A binder for this site on an Aspergillaceae peptidylprolyl isomerase faces mixed chemistry: aromatic and aliphatic side chains lie beside acidic and basic residues and exposed loop backbone. Covering the nonpolar surface is generally favorable, but any polar group that loses its water needs a new partner. All structures and binding outcomes described here are computed, and none comes from an assay.

Target sequence: MGVTKQTISPGNGTDFPNPGSMCAIDYTGALYDPSRADNHFMGKEFDSSRSRGPLEVNIGIGKVIKGWDQGVLQMSLGERAILTISSDSAYGQRGFAGLIPAHSDLVFDCHLVSIDGKSI

Starting nanobody (VHH): QVQLVESGGGLVQAGGSLRLSCVVSGSTFRKATLGWYRQAPGKQRELVAAISANDITHYVDSVKGRFTISKDNAKKTVYLQMNSLKPEDTADYFCNLGIILGNDEPVWGQGTQVTVSS

Numbering is sequential along each chain and follows no antibody scheme. Each round makes substitutions in the parent, the best binder so far.

In the starting model, binder L101 in CDR3 sits in a pocket formed by target Y27, I65, W68 and F108, while its backbone hydrogen-bonds to target I65 and Y91. Binder I100 and N103 lie on either side, and CDR1, CDR2 and framework L47 touch the surrounding surface.

## Round 1: T33V+H58F+G98E+I100L

The predicted affinity of T33V+H58F+G98E+I100L exceeds that of the starting design, and the variant becomes the parent. In CDR3, E98 forms a salt bridge with target R94, which glycine cannot do, and rests against target F96. L100 keeps the isoleucine's contacts with target F46, D47 and F96. In CDR1, V33 trades a hydroxyl for a methyl and touches target L99 as well as F96. In CDR2, F58 stays on target G98 but leaves target L99. The ion pair and greater nonpolar character plausibly help, although no substitution can be credited individually.

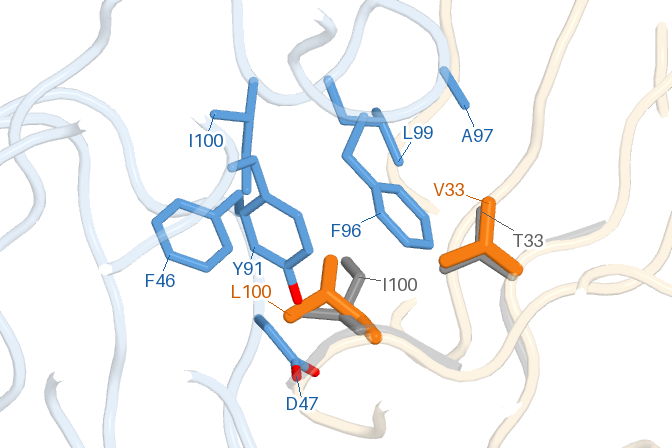
I100L and T33V near target F46, D47, F96 and L99, with old side chains in gray, new ones in orange and target residues in blue. These views use one predicted model apiece and draw its polar contacts as dashes; the discussion ignores those that don't recur across predictions.

## Round 2: I56L+D104E

The I56L+D104E variant is predicted to associate with the target more readily than the parent, and both substitutions are carried forward. Binder residue 56 in CDR2 lies against target F46 as either isomer, and neither acid at binder position 104 holds a lasting contact. The contacts do not explain the gain.

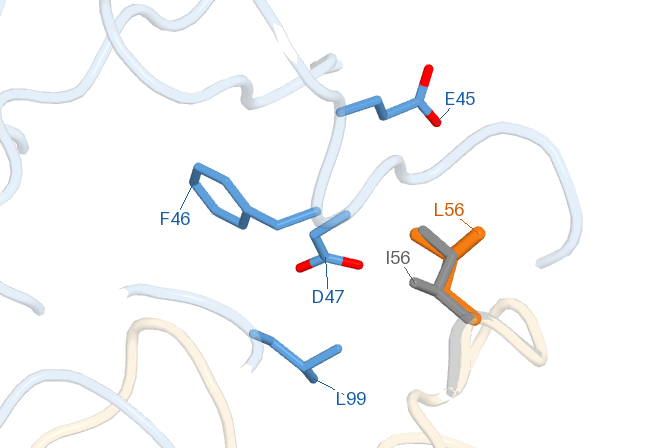
I56L beside target E45, F46, D47 and L99.

## Round 3: L101F

L101F greatly weakens predicted binding and is discarded. The ring still meets target Y27, W68 and F108 and reaches L55, but the packing against target I65 and the residue's two backbone hydrogen bonds disappear. Binder N103 also loses its hold on target V64. New hydrogen bonds from binder N54 and L100, to target R52 and Y91 respectively, do not compensate. The larger, rigid side chain probably shifts the loop out of register.

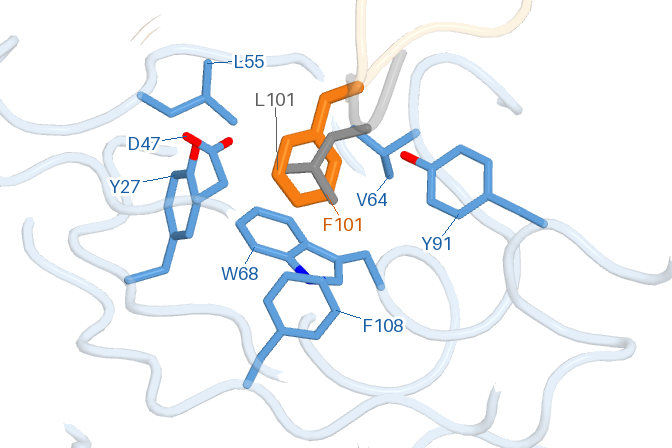
L101F among target Y27, L55, W68 and F108.

## Round 4: L101R

The L101R variant is expected to bind far more weakly, so the parent stands. Arginine keeps the backbone bond to target I65 but gives up the leucine's pocket contacts and the bond to target Y91, lying against target L55 instead. Binder N103 loses contacts with target K63 and V64. The likely cause is the cost of placing a long, charged side chain in a nonpolar cavity.

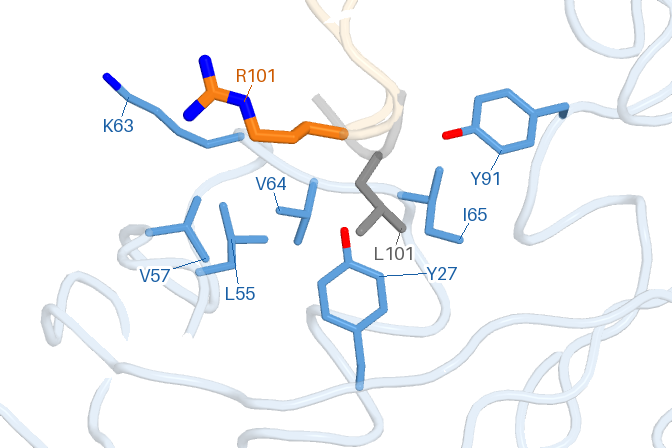
L101R with target Y27, L55, I65 and Y91.

## Round 5: L100V

The binder is altered by L100V, and its modelled grip loosens sharply. Leucine is retained. Valine still touches target F46, D47 and F96, and even adds packing and a backbone hydrogen bond with target Y91, so the contacts alone do not account for the loss. A shorter, β-branched side chain may fill this aromatic surface less well.

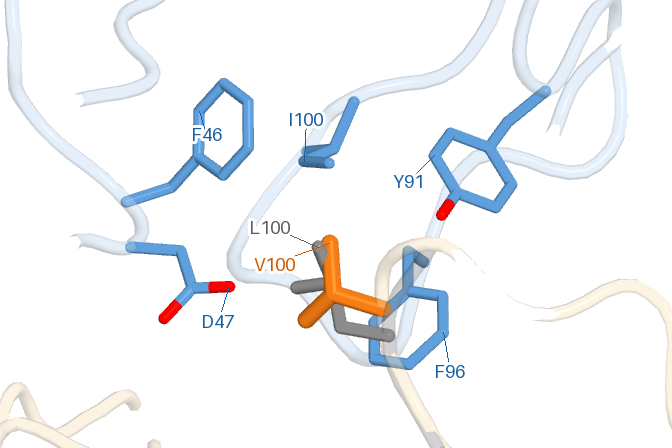
L100V near target F46, D47, Y91 and F96.

## Round 6: E98V+L100Y+L101V+N103W

The computed affinity of E98V+L100Y+L101V+N103W falls far behind that of the parent, which is kept. The variant cannot be placed reliably on the target, so its contacts are unknown. The substitutions remove the charge that pairs with target R94, shorten the pocket leucine and put bulky rings on both sides of it. Any of these could disrupt the fit of CDR3.

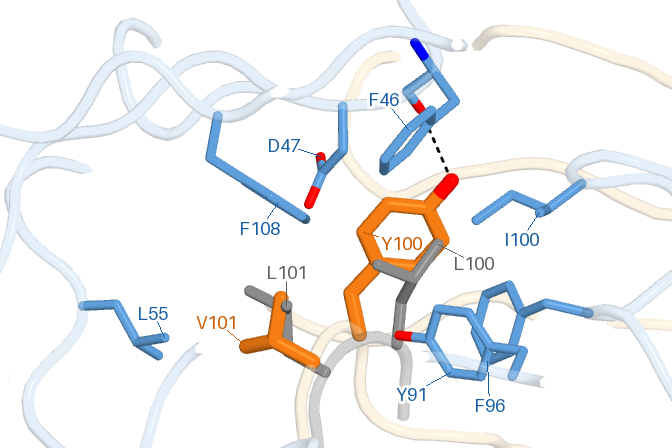
L101V and L100Y with target F46, Y91, F96 and F108.

## Round 7: K31V+N54V+E98Y+N103S

With K31V+N54V+E98Y+N103S, the complex is predicted to form much less readily, and the set is dropped. Binder V54 touches target D47 and S48 but lacks the asparagine's hydrogen bonds to target S48 and S51. Binder Y98 stays on target F96 without the salt bridge. Where binder N103 engages target G62, K63 and V64, serine bonds only to G62. Packing increases elsewhere, including between binder V31 and target R52, but apparently cannot replace the lost polar interactions.

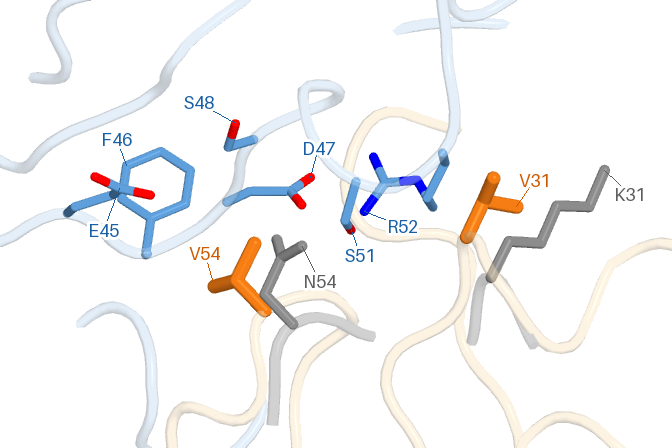
N54V and K31V near target D47, S48, S51 and R52.

## Round 8: S52R+L100V

S52R+L100V severely weakens computed binding and is not adopted. No dependable bound arrangement emerges. In the parent, binder S52 only grazes target F46 and L99, a nonpolar setting that may not accommodate arginine. Because L100V is already very damaging alone, the effect of S52R remains unresolved.

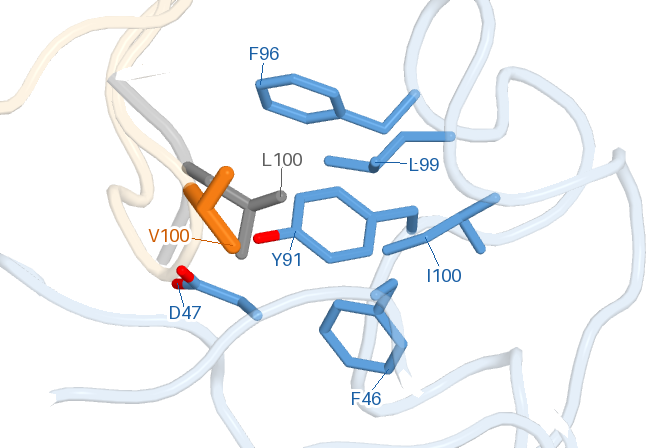
L100V with target F46, D47, F96 and L99.

## Round 9: G102I

The G102I variant is predicted to bind more strongly and becomes the parent. Glycine at this CDR3 position makes only glancing contact with target K63 and V64, whereas isoleucine lies against target L55 and V57. The gain belongs to this one substitution and probably comes from covering an aliphatic patch next to the pocket.

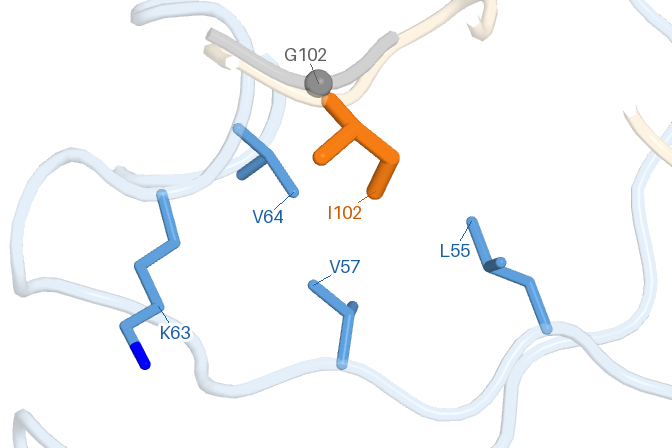
G102I beside target L55, V57, K63 and V64.

## Round 10: R30Y+A50M

After R30Y+A50M, the binder's modelled grip is about what it was, and the parent stays. Binder residue 30 in CDR1 only brushes target R52 in either form. Binder M50 reaches target G98 and L99, where alanine scarcely meets target A97, and binder S52, L56 and L100 also settle against target L99. Extra contact with this loop seems to bring little net benefit.

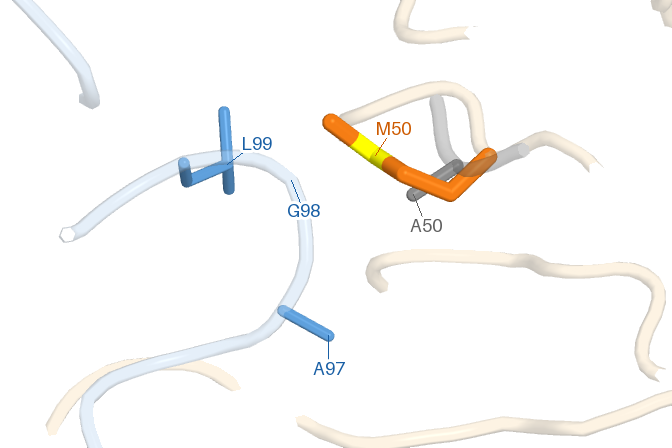
A50M next to target A97, G98 and L99.

## Round 11: R30K

The predicted affinity of R30K comes out roughly even with the parent's, and the substitution is not kept. Lysine preserves both the positive charge and the marginal contact with target R52, consistent with a peripheral position that contributes little.

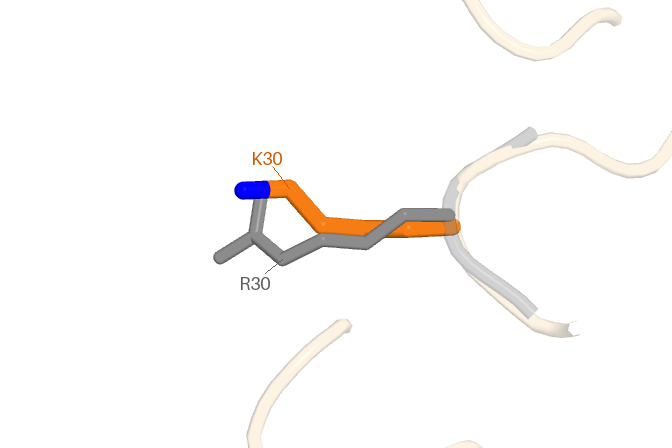
R30K, with no target residue near enough to be drawn.

## Round 12: R30Y+A50P+F58I+L101H

The R30Y+A50P+F58I+L101H variant is expected to associate less readily and is set aside. Binder H101 keeps both backbone hydrogen bonds and the aromatic contacts, exchanges packing on target I65 for F46, and adds a hydrogen bond to target D47. Binder P50 meets target A97 and L99, binder I58 and L56 shift onto target L99 from G98 and F46 respectively, and binder Y30 remains marginal. Burying a polar imidazole may cost more than its new bond returns, but the proline or the loss of the ring at position 58 could also be responsible.

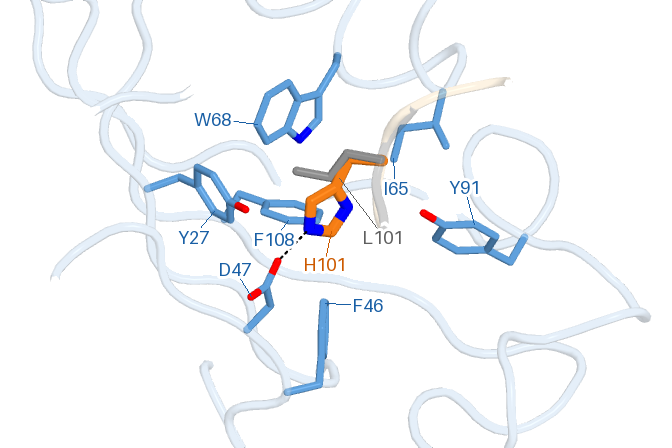
L101H among target Y27, F46, D47, W68 and F108.

## Round 13: N54H+L101I+I102M+N103D

N54H+L101I+I102M+N103D weakens predicted binding, leaving the parent in place. Binder D103 loses the hydrogen bonds to the backbone of target G62 and V64, as expected when a carboxylate replaces an amide donor. Binder M102 holds target V57 but not L55. Binder I101 keeps its backbone bonds while its packing moves from target I65 to L55 and V64, and binder H54 swaps a bond to target S51 for one to R52. The missing donor is a plausible cause, though it is not tested alone.

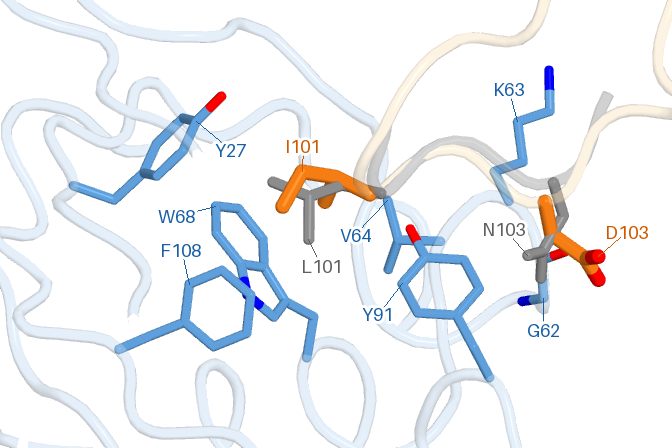
L101I and N103D with target Y27, G62, K63, V64 and W68.

## Round 14: V33T+L56Y

All told, V33T+L56Y is computed to bind about as well as the parent, which is retained. Binder T33 keeps target F96 but loses L99. Binder Y56 remains on target F46 and adds packing and a hydrogen bond with target E45, while binder N54 and F58 also gain contacts. The two substitutions may each be neutral, or their effects may cancel.

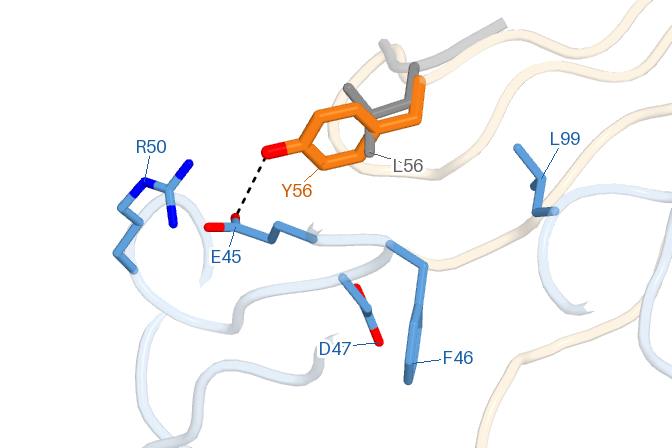
L56Y near target E45, F46 and L99.

## Round 15: V33D

The binder receives V33D, and its predicted hold loosens, so valine stays. Aspartate touches target F96 but no longer L99, although binder S52 and L56 now meet that leucine. Threonine loses the same contact in round 14 without a net penalty, albeit alongside another substitution. This suggests that the difficulty is a charge placed against nonpolar side chains.

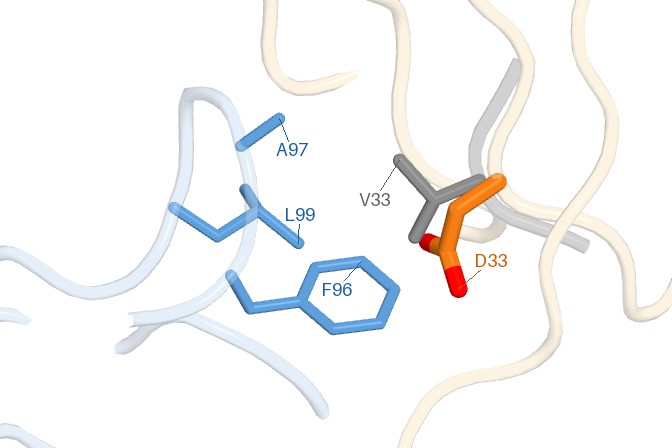
V33D beside target F96, A97 and L99.

## Round 16: S52D+L56A+L101I+N103G

In modelled affinity, S52D+L56A+L101I+N103G trails the parent by a wide margin and is rejected. Binder D52 and A56 make no persistent contact, so the packing of residue 56 on target F46 is gone. Binder G103 retains only the backbone bond to target K63, binder I101 repacks as in round 13, and binder N54 loses its bond to target S48. The loss probably reflects CDR2 and CDR3 giving up contacts together.

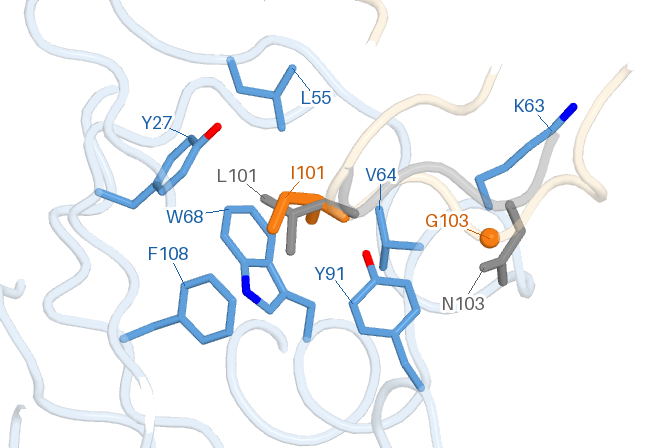
L101I and N103G with target Y27, L55, K63, V64 and W68.

## Round 17: F58Y+E98A+L100E+E105P

The F58Y+E98A+L100E+E105P variant is predicted to engage the target far less readily and is not carried forward. Binder A98 cannot pair with target R94, and binder E100 loses target F46 and Y91 while bringing a negative charge close to target D47. Binder Y58 still rests on target G98, and binder position 105 stays out of steady contact. The changes at 98 and 100 are the likeliest causes, though neither is isolated.

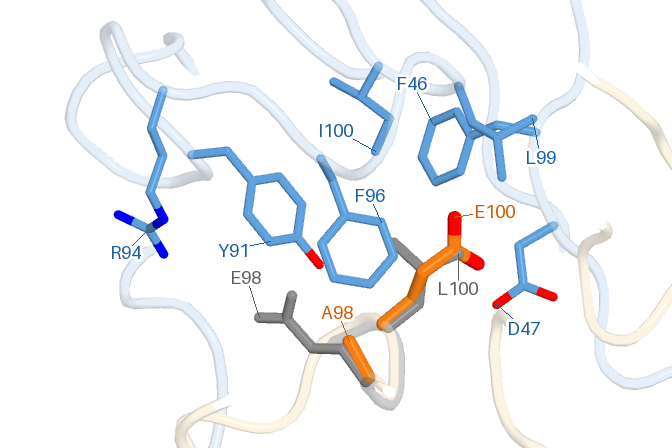
L100E and E98A near target F46, D47, R94 and F96.

## Final design

The best design is the parent established in round 9, which carries T33V+I56L+H58F+G98E+I100L+G102I+D104E. It is predicted to bind far better than the starting nanobody, and its interface is modelled with confidence.

Final sequence: QVQLVESGGGLVQAGGSLRLSCVVSGSTFRKAVLGWYRQAPGKQRELVAAISANDLTFYVDSVKGRFTISKDNAKKTVYLQMNSLKPEDTADYFCNLEILLINEEPVWGQGTQVTVSS

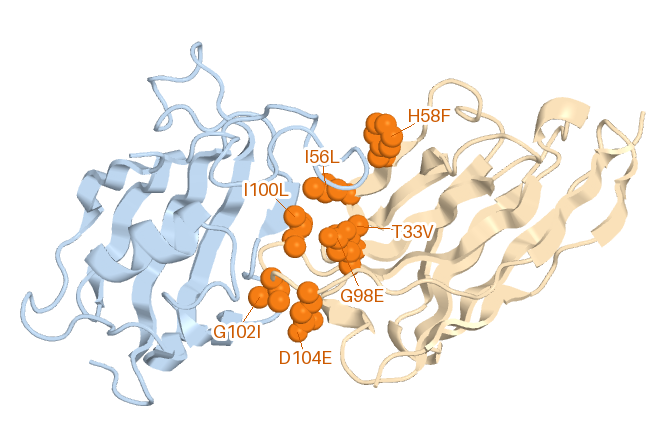
The whole final complex, with the target in pale blue, the binder in pale orange and side chains that differ from the start as orange spheres.

## What the target asks of a binder

The predictions favor three consecutive aliphatic residues in CDR3. Binder L100 covers target F46, Y91 and F96. Binder L101 fills the aromatic pocket while its backbone bonds to target I65 and Y91, and binder I102 covers target L55 and V57. Single substitutions support each of these choices.

Around this core, the models favor matched polar groups: an acid at binder position 98 for target R94, an amide at 103 for the backbone of target G62 and V64, and hydrogen bonding from 54 to target S48. These preferences are less certain because they rest on combined substitutions. The favored design also has an uncharged residue at 33 and sizeable nonpolar ones at 56 and 58, whereas binder position 30 appears tolerant.

The predictions argue against phenylalanine or arginine at binder position 101, valine at 100 and aspartate at 33, and probably against an acid at 100, beside target D47. Added contacts are not enough in themselves: the favored side chains fit the nonpolar surface while leaving the hydrogen bonds of CDR3 intact.